The target is a Cthe-2314-like HEPN domain-containing protein from Bacillota.

Target sequence: MSDVQIEGSFELLTQDEWDNYLGVNFFDNMNIGIERFGVSMNGFPDISHPRLAELIQDHNNKVGSLVITYALCRHYFDKGIPDDPWYISPGKEGQSIQYFPNFKEEHWMRRYWFNYFSDTFYMKLSSVWDSIIEILNHYYSLDYPIKLGTRKKVIDWLDKNVKHIASIFKEIEQNQLYINAKDYRNRASHGTSAASVTNTIKSQKDVWTEVHDRDSNGNLRLDENNKPIMKKVKAKSVISMSVGNYTNVPTIMENMEKYSVYSGLKIQEIISLVSVKGK

Starting binder: SRKRRFRAFMRRSEDGDEITFAIFSEDITMTITHTNSELDEDESIRLALEELKELFGDDIEVIVYRVN

A model of the two together, with the target as the first chain:
């Protein structure tokens, strides 16, 4: 008999909530108009212009998705998530544990959805930047395949051929907002979310546990009494407890908003240097 | 008297080799990650409950939320 319960729900936003959250100006400079590349509005097509238009529309769609994700993250933030950090040491058996004394049962789902959407936001913002690389790759006819390493190839080409644009990417890579966002994304995809406490007491061990013995088709093996046969397997178990450097929820929201504004301004700088009029 | 309550948000990796619990209580935040491709979700929940009991004693309650 288990003490485990399964519950949870995603809450839909009202129209008024959507209108409020989508009215922010943090993303105003992220959208791109195809006219910035000197393409005629009368649609004189050539093969490069139809593909450029497609890439720009894809970019703007990603910005729209990013704004929706922001609104969902802000919704749960505005419901209130008590996360004033405090710290107790030692915990049981000499562990150092960070506690959230004002965090109550009603705040679990708010914190969960906030973490989910903030992680998603940073991944989507990285995709917005990838779409800028795709636009540049096509506009300059570089035709690098879209895969790991393409960003570096495009930027290396820009450094040799269009130094002013390459300099903007180098500036971005040294900016603390970018560094924080990259670190946040890397932790979200490879381990503990940056919305979680980043310093942990870790235990890593092999644990022997029982699983159902199954044949090659996935069917349970049964004993002579028609009862499931169990076998012991070795699983690696990593347990991490929160200690120390916790990034609080207001800081995550502030960094998200500031990095969005910064990203929009840098996107506009890049696009203005690509302008056909400015050849 | 009040049991120590944990809320666990369980997610399986896309390749199926890992199951991760993001676990919250009133005064603790933690994660548990199990790596073994033969371990199903129910078996992993049982193992996580055993591990929590080792850390905090038997008088606990765990609520699991399956994240899609």
């Amino acid at each position: 008999m288990s003490d485990v319960q399964i519950e949870g729900s995603f809450e839909l936003l009202t129209q008024d909530e959507w209108d409020n959250y989508l009215g922010v100006n943090f993303f105003d400079n992220m959208n791109i108009g195809i006219e910035r590349f000197g393409v005629s509005m009368n649609g004189f097509p050539d093969i490069s212009h139809p593909r450029l238009a497609e890439l720009i529309q894809d970019h703007n769609n990603k910005v729209g998705s990013l704004v929706i994700t922001y609104a969902l993250c802000r919704h749960y933030f505005d419901k209130g998530i008590p996360d004033d950090p405090w710290y107790i040491s030692p915990g049981k058996e000499g562990q150092s544990i960070q506690y959230f004394p004002n965090f109550k049962e009603e705040h679990w789902m708010r914190r969960y959805w906030f973490n989910y959407f903030s992680d998603t936001f940073y991944m989507k913002l990285s995709s917005v930047w990838d779409s800028i690389i795709e636009i540049l790759n096509h506009y300059y006819s570089l035709d690098y395949p879209i895969k790991l390493g393409t960003r570096k190839k495009v930027i290396d080409w820009l450094d040799k051929n269009v130094k002013h644009i390459a300099s903007i990417f180098k500036e971005i890579e040294q900016n603390q907002l970018y560094i924080n966002a990259k670190d946040y994304r890397n932790r979200a995809s490879h381990g503990t979310s940056a919305a979680s406490v980043t310093n942990t007491i870790k235990s890593q061990k092999d644990v022997w546990t029982e699983v159902h013995d199954r044949d090659s088709n996935g069917n349970l093996r049964l004993d002579e009494n028609n009862k499931p046969i169990m076998k012991k397997v070795k699983a690696k178990s990593v347990i991490s407890m929160s200690v120390g450097n916790y990034t609080n929820v207001p800081t995550i929201m502030e960094n998200m908003e500031k990095y969005s504004v910064y990203s929009g301004l840098k996107i506009q700088e890049i696009i203005s240097l690509v302008s056909v009029k400015g050849k | 008297s009040r049991k120590r309550r944990f809320r666990a948000f369980m997610r399986r990796s896309e390749d199926g080799d890992e199951i991760t619990f993001a676990i919250f209580s009133e005064d603790i935040t933690m994660t548990i990650t199990h790596t073994n491709s033969e371990l199903d979700e129910d078996e992993s929940i049982r193992l996580a409950l055993e591990e929590l009991k080792e850390l905090f004693g038997d008088d606990i309650e765990v609520i699991v939320y399956r994240v899609n």

All structures and binding outcomes here are computed predictions, not measurements.

## Candidate 1

Q: Binder F9 rests against target W108 and Y112, while binder L39 and E61 only graze the target. What do F9→L, L39→Q and E61→F do together?

A: They are predicted to destabilize the complex greatly, so the starting design remains the parent. No reliable pose emerges, and no single change can be blamed.

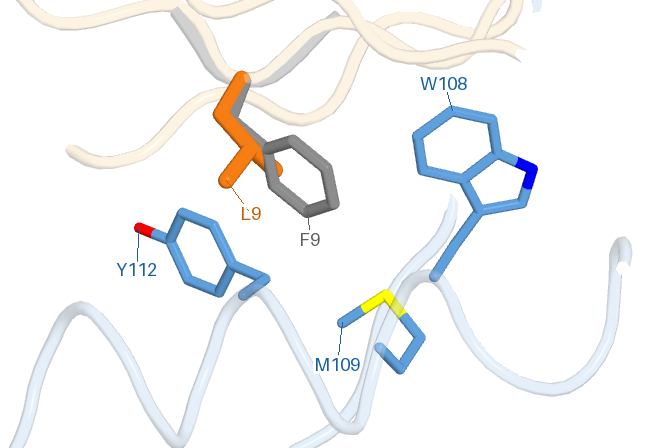
F9→L near target W108, M109 and Y112, with the old side chain gray, the new one orange and target residues blue. Each close-up shows one of several predicted models, with close polar atoms joined by dashes; the text goes by what most predictions agree on, which may be fewer bonds.

## Candidate 2

Q: Binder A22 has no lasting contact, and I28 brushes target Y99. How do A22→T and I28→V fare?

A: The pair is predicted to stabilize the complex and is carried forward. The pose shifts, binder T22 and F24 meet target Y112, and V28 grazes target M241. Covering the tyrosine may help, though neither change is tested alone.

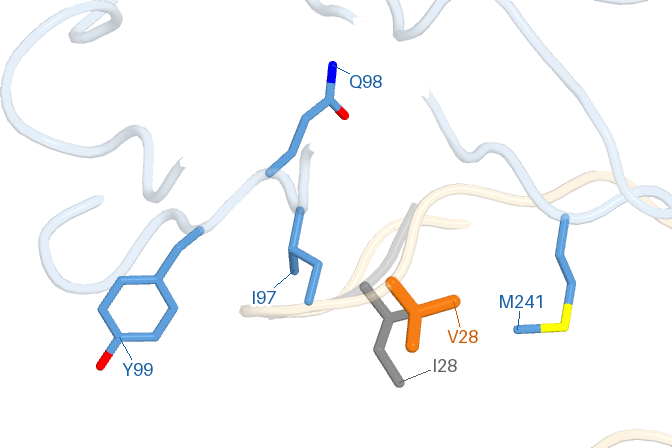
I28→V near target I97, Q98, Y99 and M241.

## Candidate 3

Q: Binder D42, in the helix, makes no steady target contact. Does D42→E matter?

A: It is predicted to stabilize the complex and joins the parent. E42 also stays clear of the target, but binder F24 gains target F100 and binder T29 gains target Y99. Glutamate generally suits helices better than aspartate, so the benefit may be indirect.

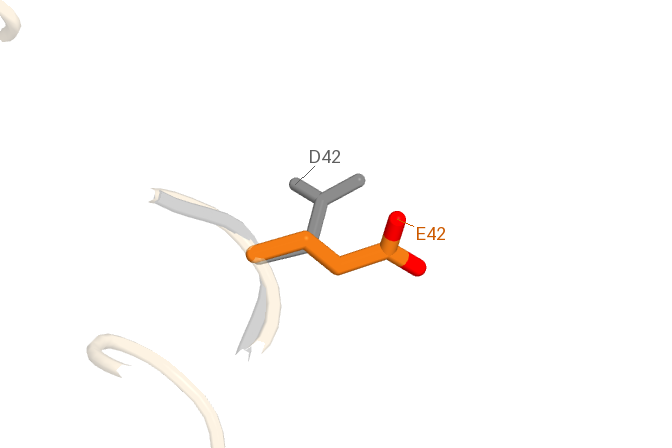
D42→E, with no target residue close enough to draw.

## Candidate 4

Q: Binder V64 forms backbone hydrogen bonds with target Q5 and E7. What follows from V64→A?

A: Strong destabilization is predicted, and the parent stays. The strand pairing disappears, the pose moves, and binder R7 loses target E105 and W108. Valine's branched side chain favors strands, so alanine may hold this backbone less well.

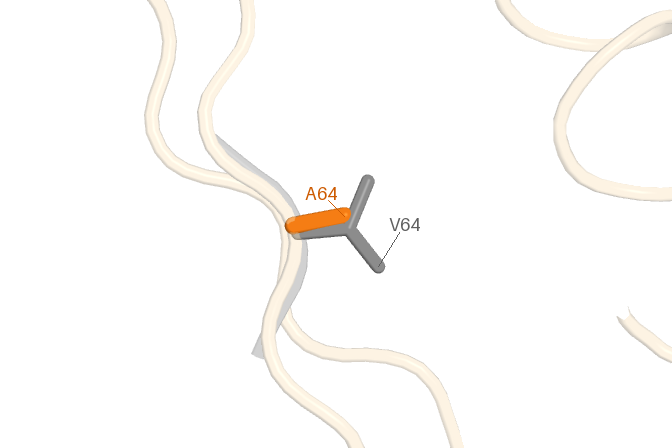
V64→A in superposed models, with no target residue close enough to draw.

## Candidate 5

Q: Binder T22 lies against target Y112. What about T22→N?

A: This is predicted to destabilize the complex and is dropped. N22 still touches the tyrosine, but binder R11 loses its hydrogen bond to target Y116. Threonine's methyl group and strand preference may suit this aromatic surface better.

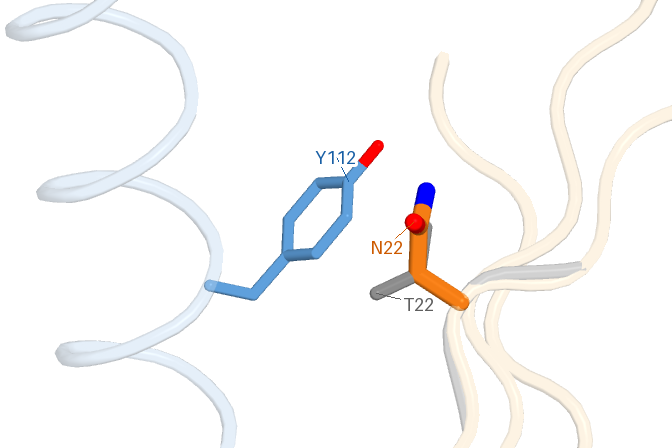
T22→N beside target Y112.

## Candidate 6

Q: Binder T29 contacts target Y99 and F100 and pairs its backbone with target S242. What does T29→I bring?

A: The model predicts a more stable complex, making this the parent. I29 keeps those contacts and adds packing and a backbone hydrogen bond with target S193. Isoleucine retains threonine's branching while probably offering the rings a better nonpolar partner.

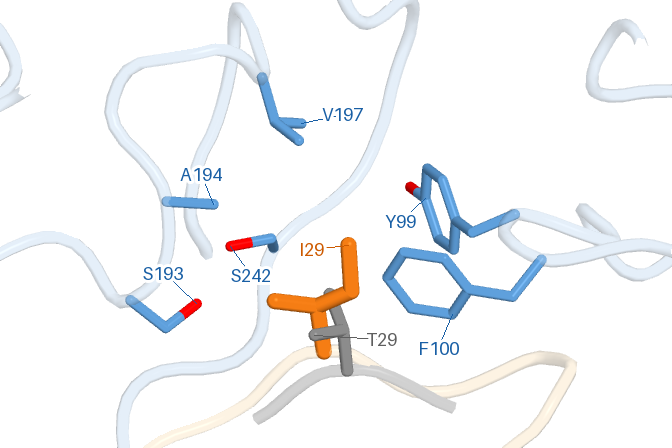
T29→I among target Y99, F100, S193 and S242.

## Candidate 7

Q: Binder F9 sits against target W108, M109 and Y112. What happens with F9→Y?

A: The change is predicted to destabilize the complex sharply and is discarded. Y9 loses target W108, and binder T22 loses target Y112. The added hydroxyl may be hard to accommodate in this nonpolar patch.

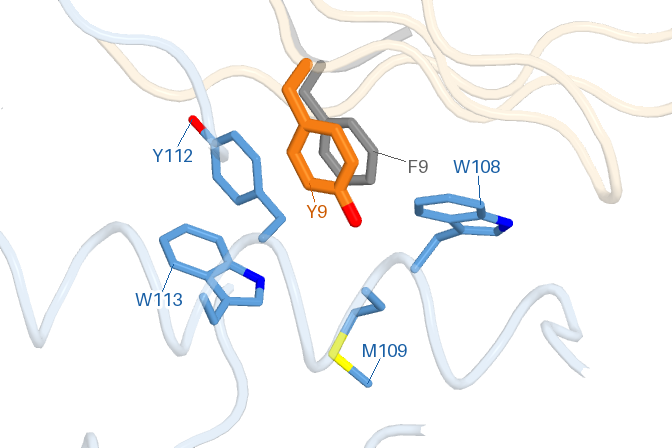
F9→Y near target W108, M109, Y112 and W113.

## Candidate 8

Q: Binder V64 pairs with the backbone of target Q5 and E7. How does V64→L compare?

A: Predicted stability falls steeply, so valine stays. L64 preserves the pairing and touches target I6, yet binder F9 loses target W108. Like alanine, leucine lacks valine's branching next to the backbone, which may matter more than bulk.

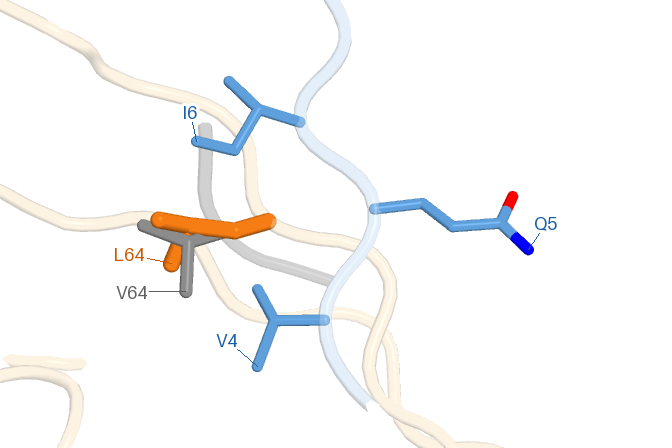
V64→L beside target V4, Q5 and I6.

## Candidate 9

Q: Binder V67 leans on target Y112 and W113. What is the effect of V67→A?

A: Predicted stability is essentially unchanged, and the parent is retained. A67 reaches both rings, suggesting that a small side chain suffices here.

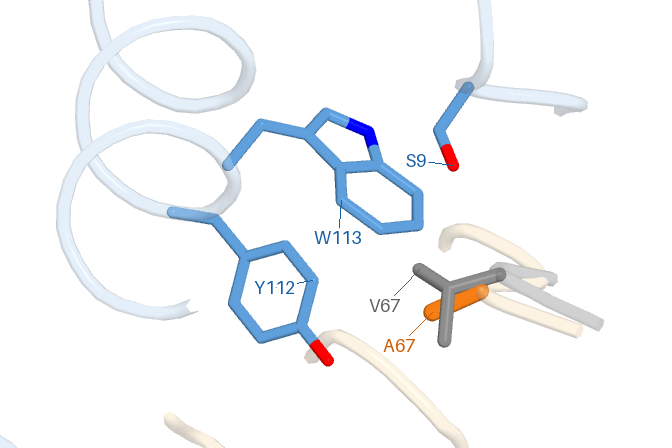
V67→A near target S9, Y112 and W113.

## Candidate 10

Q: Binder M30 touches target M241, while binder R46 hydrogen-bonds to target T209 and E210, and binder E51 to target S237. What comes of M30→Q, R46→N and E51→S?

A: The set is predicted to destabilize the complex severely and is not kept. Q30 and S51 only skim the target, and N46 has no stable contact. Lost packing and lost hydrogen bonds could both contribute.

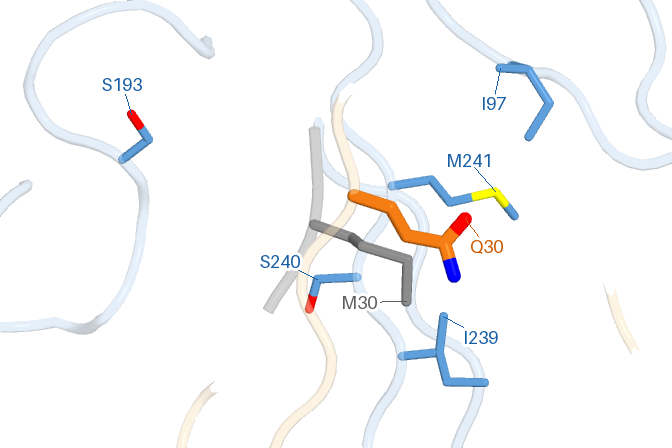
M30→Q near target I97, S193, I239, S240 and M241.

## Candidate 11

Q: Binder E54 forms a salt bridge with target K205. What does E54→H do?

A: It leaves predicted stability about level, and the parent stands. H54 makes no steady contact, so the bridge seems dispensable, perhaps because water competes for both charges.

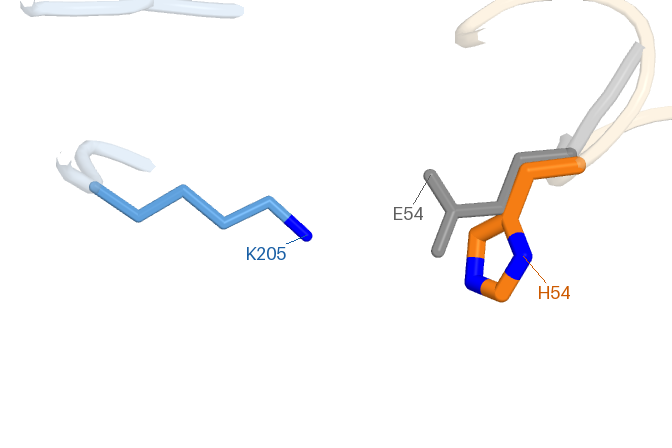
E54→H near target K205.

## Candidate 12

Q: Binder R7 forms a salt bridge with target E105 and touches W108. Binder E26 pairs with the backbone of target Y99 and F100, and binder V62 with target D3 and Q5. How do R7→E, E26→R and V62→T fare?

A: A large destabilization is predicted, so none is adopted. The pose shifts, E7 and T62 lose their partners, and R26 pairs with target N245 and Y246 instead. Repulsion between binder E7 and target E105 is one possible cause among these changes.

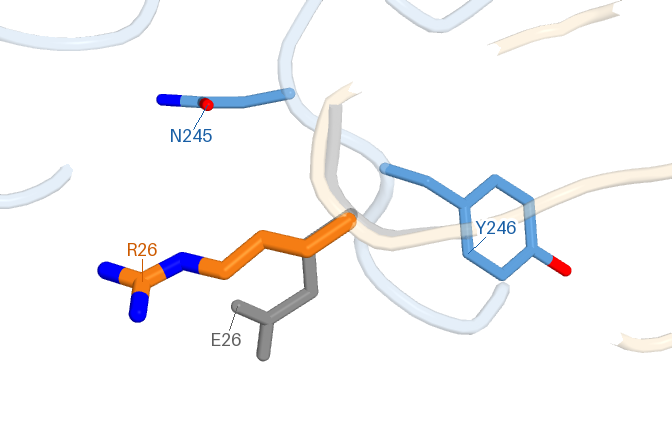
E26→R in superposed models, near target N245 and Y246.

## Candidate 13

Q: Binder R11 rests on target Y116. What results from R11→K?

A: Although it conserves the charge, it is predicted to destabilize the complex heavily and is set aside. K11 finds no lasting partner, and binder E26 and I29 lose target Y99. Arginine's flat tip may lie against a ring better than lysine's amine.

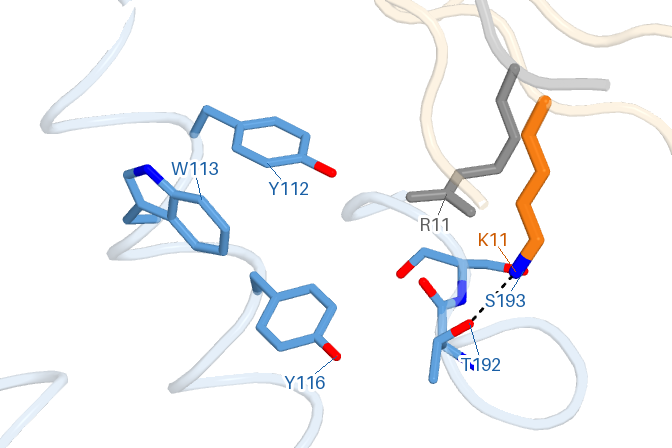
R11→K near target Y112, W113, Y116, T192 and S193.

## Candidate 14

Q: Binder F9 touches target W108, M109 and Y112, and binder T22 shares that tyrosine. What about F9→S with T22→M?

A: The complex is predicted to be far less stable, and the parent remains. The pose moves, and neither new residue holds a contact. Removing the phenyl ring plausibly hurts, but the methionine may too.

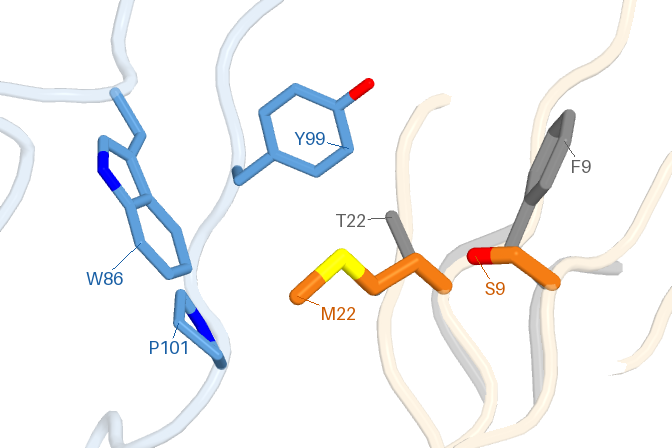
F9→S and T22→M in superposed models, with target W86, Y99 and P101.

## Candidate 15

Q: Binder M30 touches target M241, binder D40 forms a salt bridge with target R214, and binder L49 contacts target D3 and V4. What do M30→A, D40→E and L49→K do?

A: Together they are predicted to stabilize the complex and give the new parent. A30 still meets M241, while K49 only brushes D3. E40 keeps the bridge and hydrogen-bonds to target H212, which binder E43 leaves for target T209. Glutamate's extra reach may help, though its share cannot be separated.

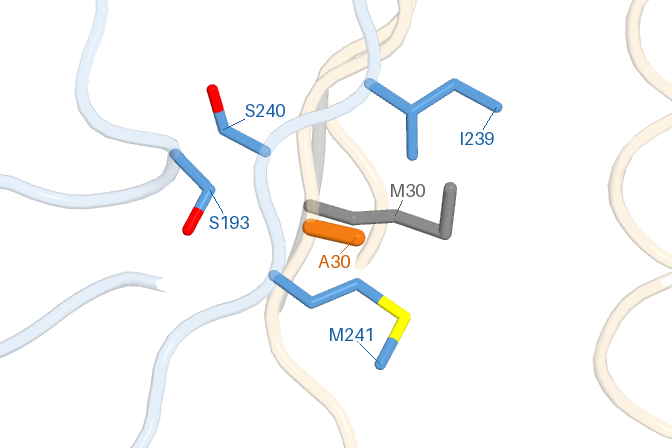
M30→A near target S193, I239, S240 and M241.

## Candidate 16

Q: Binder E26 pairs with target Y99's backbone, binder H34 touches target S237, and binder E43 hydrogen-bonds to target T209. What follows from E26→F, H34→Q and E43→I?

A: They are predicted to destabilize the complex greatly and are left out. F26 packs against target Q98 and Y99, I43 lies against target T209 and V211, and Q34 makes only glancing contact. The new packing may not repay the lost hydrogen bonds.

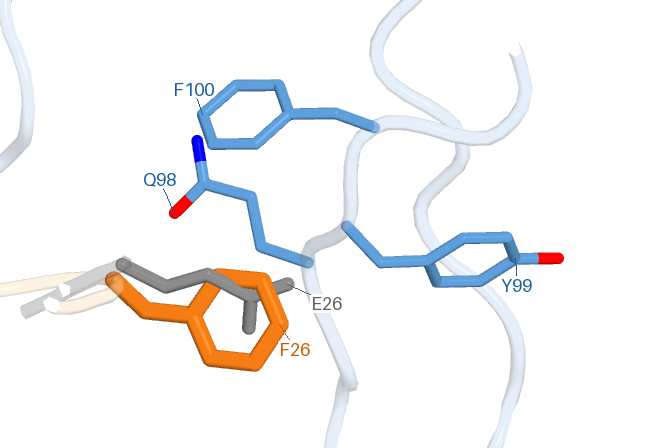
E26→F in superposed models, near target Q98, Y99 and F100.

## What the target wants

Candidate 15 is the best design, with a confidently modelled interface and a complex predicted to be far more stable than at the start. It carries A22→T, I28→V, T29→I, M30→A, D40→E, D42→E and L49→K.

Final binder: SRKRRFRAFMRRSEDGDEITFTIFSEDVIATITHTNSELEEEESIRLAKEELKELFGDDIEVIVYRVN

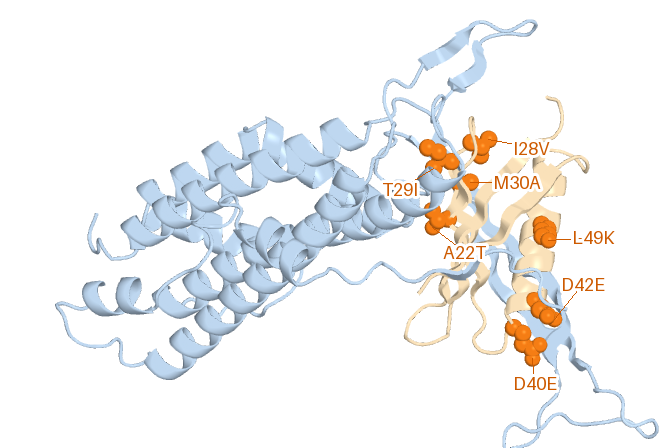
The final complex, with the target pale blue, the binder pale orange and side chains that differ from the start as orange spheres.

The predictions favor strand pairing along both binder edges: residues 29–35 with target 236–242, and residues 64–68 with target 5–8. Branched side chains suit these strands, notably binder I29 beside target Y99 and F100, and binder V64.

On the target's aromatic helix, from W108 to Y116, they favor binder phenylalanine at 9, threonine at 22 and arginine at 11. Binder F24 also covers this face, and binder R7 complements target E105. Glutamate is favored at binder 42, and binder E40 fits target H212 and R214, though it is never tested alone.

Binder positions 54 and 67 appear more forgiving. The predictions argue against tyrosine at binder 9, lysine at 11, asparagine at 22, and alanine or leucine at 64, conservative as several of these changes look.